Refining a minibinder against a Bacteroidota thioesterase family protein

A tyrosine stands out at this site on a thioesterase family protein from Bacteroidota. It sits on a strand with an exposed edge, next to a helix bearing both polar and hydrophobic side chains. All structures and outcomes here are computed, so every statement about binding is a prediction drawn from a model of the interface.

Target sequence: MNKFQLKIKPKASDFDAMDHINNVVYLQWVQDVAEAHWKHISGENDDQINLWVALRHEIDYKKEIKPDEKIVAETWVNSMEGVRSERMTRIFNPETDQTKAEARTFWCLLDAKSKRPKRIPEEMKRRYGTI

Starting binder: MAKLKEVEFEVDIDFSDNIEAFRKVLKEALKLAKKEGKLSDRISRIGIYPEGDYIFVELNGYRFKFKR

Computed backbone of the complex, before any changes:
């Protein structure tokens, strides 16, 4: 499995009035790191022929993120079958190794022109390290 | 896992942007849950998924239903 990390700097606007990160912000981070991982493994024309759409997000919140805490989003594709992938994401403090949230996201690969689901190519599975 | 409660809300949401649609329904579910006092403390788990003509948002023991 090829793991990918993205450093996250929480903004002041990401916190609510009680100094808690808004739950929607975690969803945005999960989507950001998935997109960054795709860009890392994809070639220049891959975005013109491939489109990933989310089918399901599941997020478990473990510990609160404090202001000024360092945060990393780590993601990997756990499995790829047919037209669907299962992506895992861990949001954690790299200084303490304390997990703040864990996510599981299911994605569907579409043909960018027809918008129909298409089978995930084996080369793409190799780039993500699922084979 | 806590037992899910289903609370039906009808919201007209444009799903031409899959990512933004998920964010919008999560925001709406959080607002509704707070307004109705269903989430007095921290949310420990969320789930967001389309099913049929709807998108569902799960917040702990509550399930919100939005029309696609």
């Amino acid at each position: 499995m090829n793991k990918f990390q993205l450093k996250i700097k929480p903004k002041a606007s990401d916190f609510d009035a009680m100094d808690h990160i808004n739950n929607v912000v975690y969803l945005q981070w999960v989507q950001d790191v998935a997109e960054a991982h795709w860009k890392h493994i994809s070639g220049e024309n891959d975005d013109q022929i491939n489109l990933w759409v989310a089918l399901r997000h599941e997020i478990d919140y473990k510990k609160e993120i404090k202001p000024d805490e360092k945060i990393v989003a780590e993601t990997w594709v756990n499995s790829m079958e047919g037209v669907r992938s299962e992506r895992m994401t861990r949001i954690f403090n790299p200084e303490t190794d304390q997990t703040k949230a864990e996510a599981r996201t299911f994605w569907c690969l579409l043909d960018a022109k027809s918008k129909r689901p298409k089978r995930i190519p084996e080369e793409m599975k190799r780039r993500y390290g699922t084979i | 896992m806590a037992k899910l409660k289903e609370v039906e809300f009808e919201v007209d949401i444009d799903f031409s942007d899959n990512i933004e649609a998920f964010r919008k329904v999560l925001k709406e579910a959080l607002k509704l849950a707070k307004k109705e006092g269903k989430l007095s403390d921290r949310i420990s788990r969320i789930g967001i998924y389309p099913e049929g003509d709807y998108i569902f948002v799960e917040l702990n023991g509550y399930r919100f239903k939005f029309k696609r």

The binder's second strand pairs with the target's edge through backbone hydrogen bonds to His57, Ile59 and Tyr61. Its first helix lies against target Val24, Leu27 and Gln31. Each step mutates the running best and is compared with it.

Step 1. Phe22His+Arg23Thr leaves computed binding about the same. On the binder's helix, His22 gives up phenylalanine's contact with target Leu55 but hydrogen bonds to target His57. The short Thr23 loses arginine's hydrogen bond to target Gln28 and only grazes Val24. Gains and losses may cancel, and the starting design remains the running best.

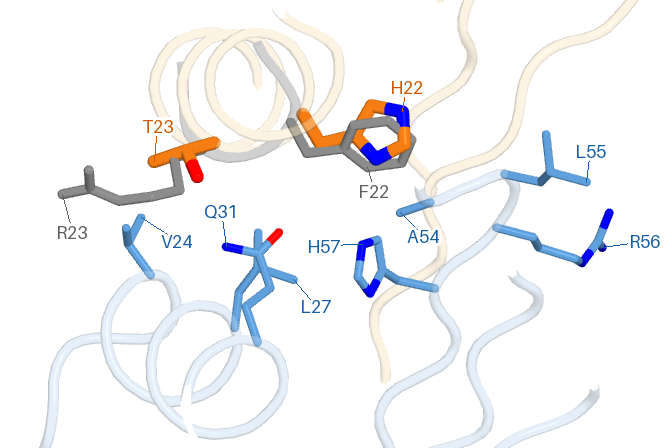
Phe22His+Arg23Thr near target Val24, Leu55 and His57, with old side chains gray, new ones orange and target residues blue. The close-ups each come from a single predicted structure, whose polar contacts are dashed; the discussion ignores those that don't recur across predictions.

Step 2. Ile43Gly ranks lower. In the binder loop before the second strand, isoleucine rests against target Asn23 and Tyr61. Glycine makes a backbone hydrogen bond to Tyr61 but has no side chain to cover the ring, which probably costs more than the bond returns.

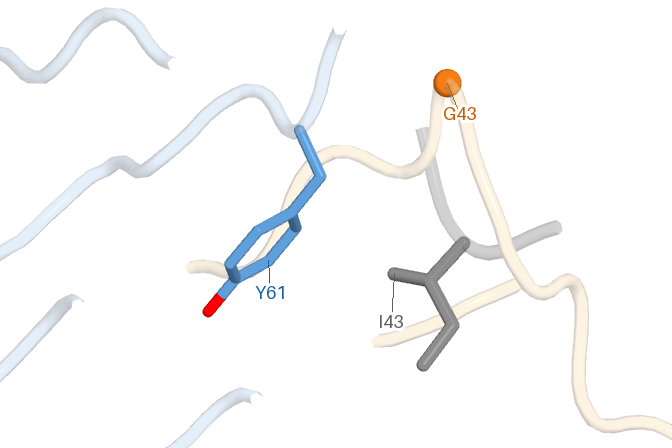
Ile43Gly beside target Tyr61, with the old binder overlaid on the new pose.

Step 3. Ile46Leu is predicted to strengthen binding and becomes the running best. Both side chains on this binder strand touch target Ile59 and Tyr61, and the backbone bond to Ile59 stays. The differences lie elsewhere: binder Phe15, Ile19 and Ile48 gain contact with target Leu110, Leu27 and His57, respectively, while binder Asn18 and Leu26 lose some packing. Leucine branches farther from the backbone, which may let the surfaces settle together better.

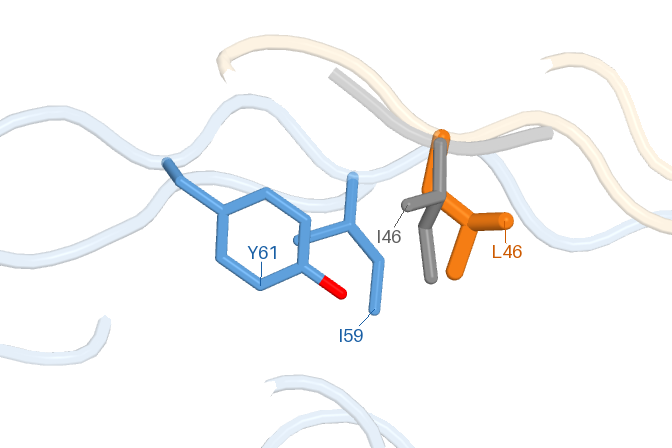
Ile46Leu beside target Ile59 and Tyr61.

Step 4. With Glu58Arg, computed binding goes down sharply. Glu58, on the binder's third strand, forms a salt bridge with target Arg56 in the running best, whereas arginine finds no lasting partner. The reversal removes an attraction and probably adds repulsion between positive charges.

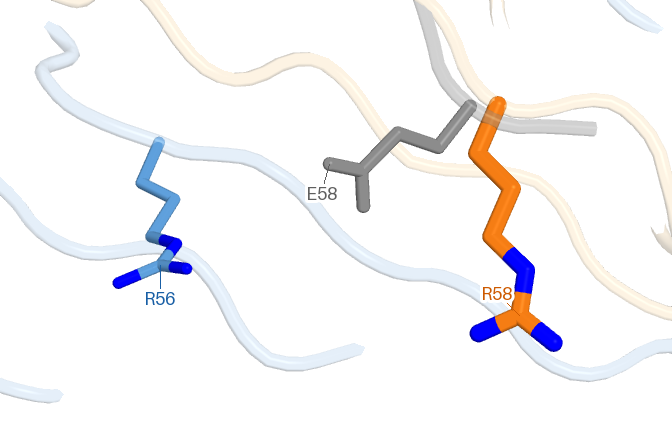
Binder Glu58Arg near target Arg56.

Step 5. Ile19Leu+Lys27Asn weakens the modelled interaction. Binder Leu19 still meets target Leu27 and Gln31, and binder position 27 only brushes target Val24 either way, so local contacts explain little. Farther off, binder Phe15 loses target Val53 and Leu110, and the salt bridge to target Arg56 disappears. Either mutation could be responsible.

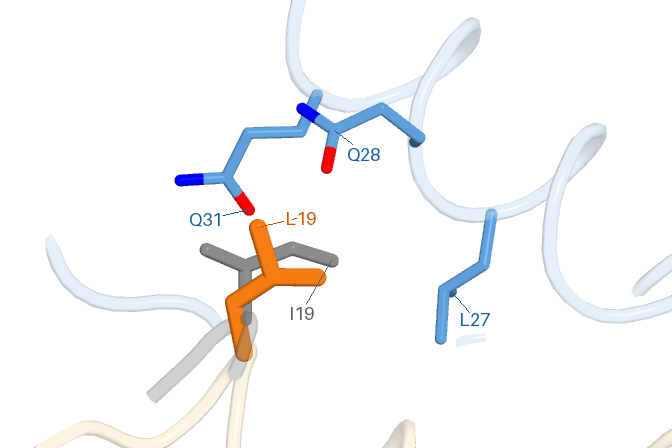
Ile19Leu near target Leu27, Gln28 and Gln31.

Step 6. Ser16Leu+Ile43Leu ranks higher, and both mutations are carried forward. Binder Leu43 reaches target Asn23 as well as Tyr61, whereas isoleucine in the running best engages only Tyr61. Binder loop position 16 makes only glancing contact before and after, and neighboring Phe15 loses packing. The fuller fit at 43 is a plausible cause, though neither mutation is tested alone.

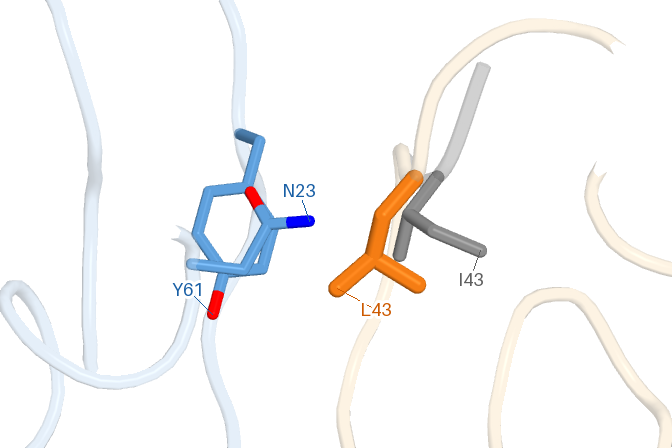
Ile43Leu beside target Asn23 and Tyr61.

Step 7. Computed binding goes up with Leu26Phe+Gly47Ile, giving a new running best. The binder's helix now lays Phe26 against target Asn23 and Val24, where leucine touched Val24 and Leu27. Ile47 packs against target Glu58, which glycine hardly reached, and its branched side chain generally suits a strand. Either may help, and the gain comes despite losing the salt bridge to target Arg56 and binder Leu46's contact with Tyr61.

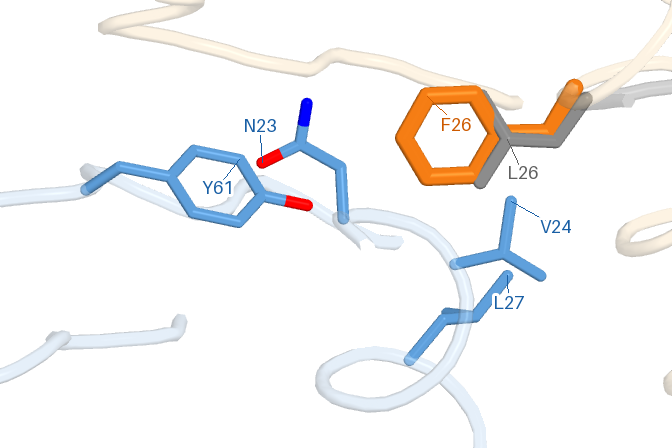
Leu26Phe near target Asn23, Val24, Leu27 and Tyr61.

Step 8. Phe26Gly+Leu43Phe makes the modelled interaction much weaker. Binder Gly26 has no ring to cover target Asn23 and Val24, and glycine tends to destabilize helices. Binder Phe43 holds no stable contact where leucine met target Asn23 and Tyr61. The pose shifts, perhaps because both supports around Asn23 go at once.

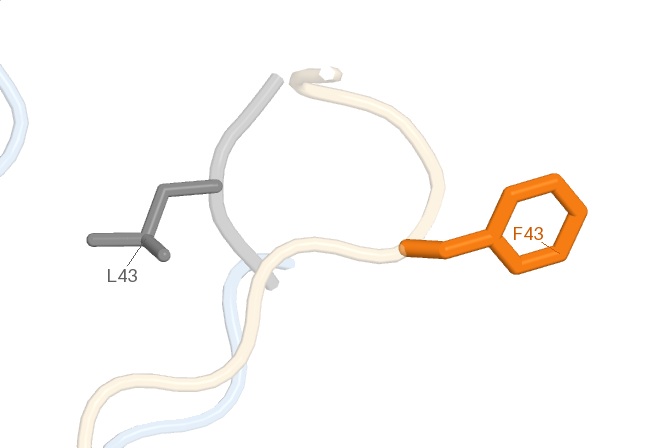
Leu43Phe, with the old binder overlaid on the new pose and no target residue close enough to draw.

Step 9. Asn18Pro ranks about level, so the running best stands. Binder Asn18 hydrogen bonds to the backbone of target Ala54, while proline instead leans on target Val53. Proline is often tolerated near the start of a helix, and its nonpolar contact may offset the missing bond.

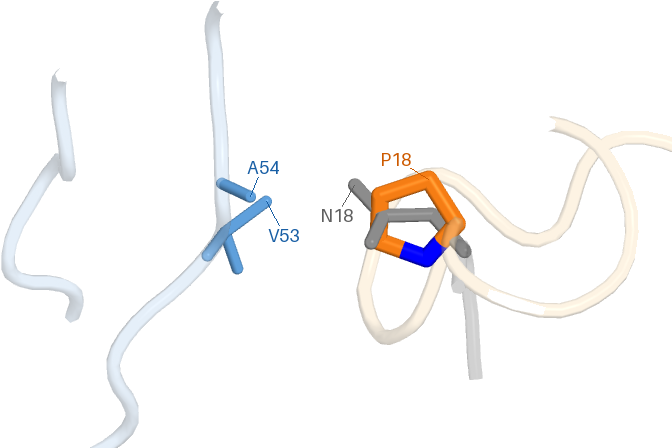
Asn18Pro beside target Val53 and Ala54.

Step 10. Asn18Met+Arg23Trp is predicted to weaken binding. Binder Met18 gives up the hydrogen bond to target Ala54 without packing firmly in return. Trp23 touches target Val24 just as arginine does, while binder Ile19 loses target Leu27. The added hydrophobic bulk seems to find no useful place.

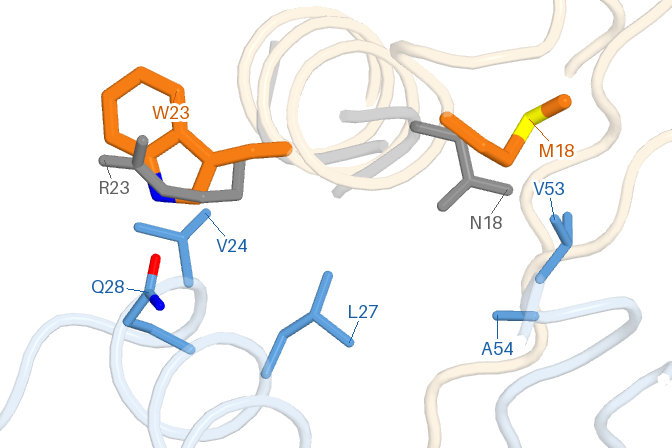
Asn18Met+Arg23Trp near target Val24, Leu27, Gln28, Val53 and Ala54.

Step 11. Leu46Asn+Ile48Ser ranks far lower. The binder strand keeps its backbone bonds, and Asn46 even hydrogen bonds to and packs against target Tyr61. However, side-chain packing on target Ile59 and His57 is gone. Strand pairing apparently needs nonpolar side chains alongside it.

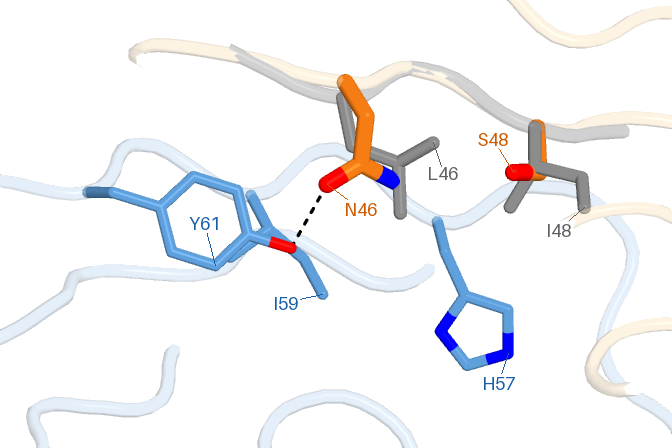
Leu46Asn+Ile48Ser beside target His57, Ile59 and Tyr61.

Step 12. Under Arg23Thr+Leu43Gln, computed binding drops steeply. Binder Thr23 retreats from target Val24, and polar Gln43 only skims target Asn23 and Tyr61. Thr23 was part of a neutral pair in step 1, so suspicion falls on position 43, although the background differs.

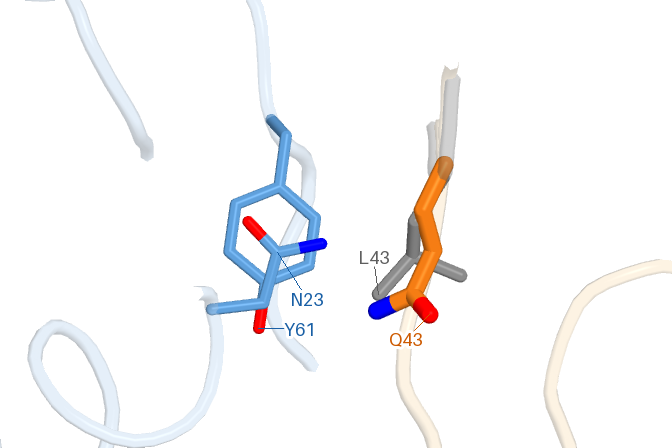
Leu43Gln beside target Asn23 and Tyr61.

Step 13. The modelled interaction gets much weaker with Leu43Glu+Ile47Val. Binder Val47 keeps the contact with target Glu58 and adds Arg56. Binder Glu43 loses target Asn23 and scarcely meets Tyr61. Putting a charge in place of leucine's packing is the likelier cause.

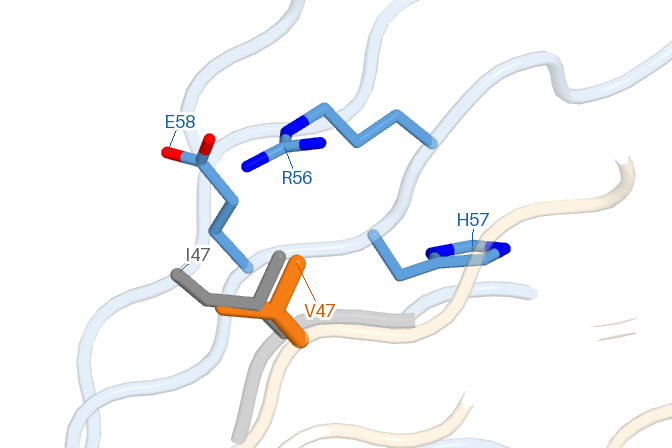
Ile47Val near target Arg56, His57 and Glu58.

Step 14. Arg23Lys leaves computed binding essentially unchanged and is not kept. Binder Lys23 rests on target Val24 like arginine and adds a hydrogen bond to target Gln28. Such a bond may gain little if water can satisfy the same groups.

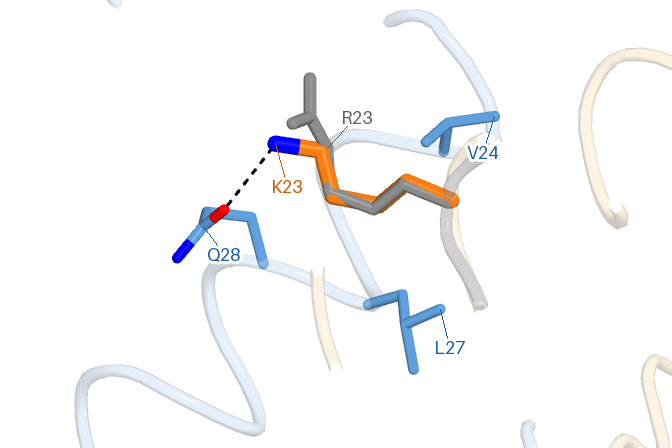
Arg23Lys near target Val24, Leu27 and Gln28.

Step 15. Leu43Ala+Leu46Tyr is predicted to weaken binding greatly. Binder Ala43 is too short to engage target Asn23 and Tyr61 as leucine does. Tyr46 keeps target Ile59 and reaches Tyr61, but binder Ile48 loses its packing on target His57. Extra bulk on the strand does not appear to replace what the loop gives up.

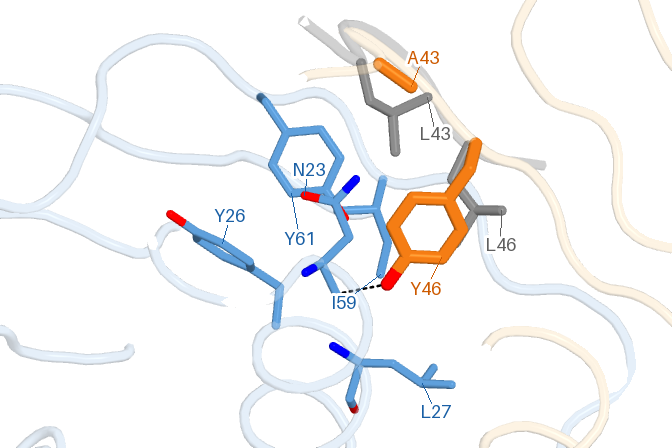
Leu43Ala+Leu46Tyr near target Asn23, Tyr26, Leu27, Ile59 and Tyr61.

Step 16. Leu43Phe+Leu46Ile ranks much lower. Binder Phe43 retains target Asn23 but loses Tyr61, while Ile46 trades side-chain contact with target Ile59 for Tyr61. The pair also reverses step 3's mutation. Both positions stay hydrophobic, which suggests that shape matters too.

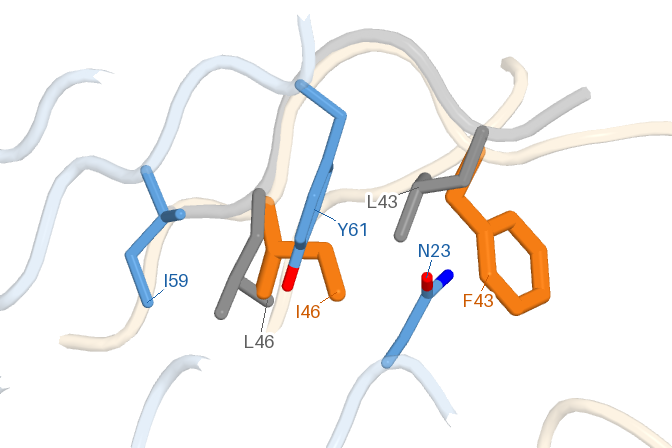
Leu43Phe+Leu46Ile beside target Asn23, Ile59 and Tyr61.

Step 17. Computed binding falls a long way with Leu16Ile+Phe26Lys. Binder Leu16 lies on target Leu51 in the running best, whereas Ile16 meets Ala54 and Leu55. Lys26 only brushes target Asn23 and Val24, which phenylalanine covers. The pose shifts, and binder Ile19 and Phe22 lose target Gln31 and His57, respectively. As in step 8, the shift accompanies removal of Phe26, though neither step isolates it.

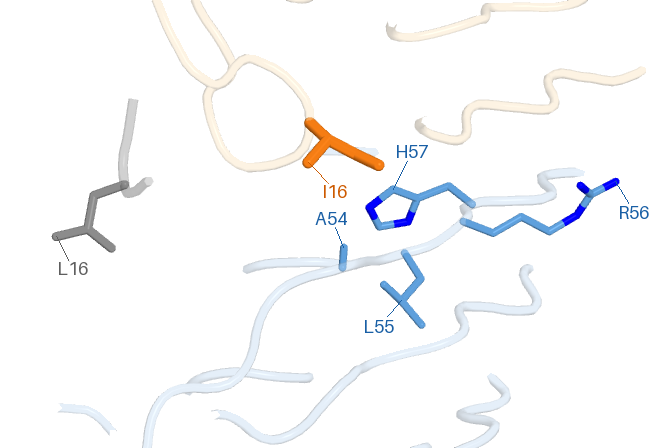
Leu16Ile near target Ala54, Leu55, Arg56 and His57, with the old binder overlaid on the new pose.

The overall best is the design from step 7, carrying Ser16Leu+Leu26Phe+Ile43Leu+Ile46Leu+Gly47Ile. It ranks far above the start, and its interface is predicted with confidence.

Final binder: MAKLKEVEFEVDIDFLDNIEAFRKVFKEALKLAKKEGKLSDRLSRLIIYPEGDYIFVELNGYRFKFKR

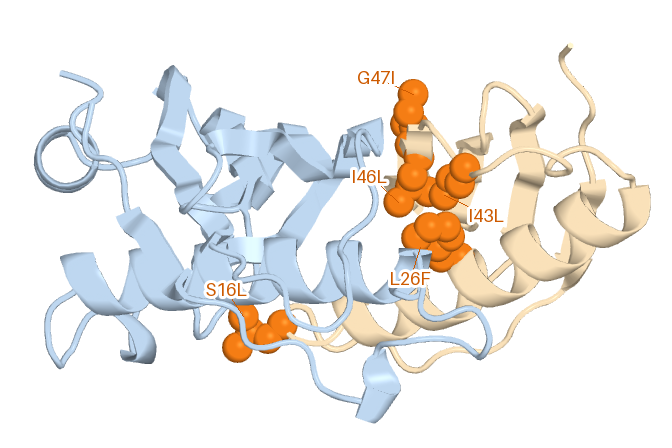
The final complex, with the target pale blue, the binder pale orange and side chains that differ from the start as orange spheres.

For this target, the predictions favor a binder strand paired with target His57, Ile59 and Tyr61 and backed by well-fitted nonpolar side chains. Binder Leu46 covers target Ile59, Ile48 covers His57, and Leu43 spans Asn23 and Tyr61. Binder Phe26 on target Asn23 and Val24, Ile47 on Glu58, and Leu16 on Leu51 also belong to the favored design, though each arrives in a pair. Binder Ile19 and Phe22 add helix packing, while Arg45 pairs with target Glu58 and Asp60, and Arg42 with target Glu64; these two arginines are never varied.

Binder positions 18 and 23 tolerate proline and lysine, respectively, without predicted gain. The models argue against tiny, polar, charged or aromatic residues at binder position 43, polar residues at 46 and 48 together, glycine or lysine at 26, and a positive charge facing target Arg56. Apart from glycine at 43 and that charge reversal, these warnings rest on paired mutations.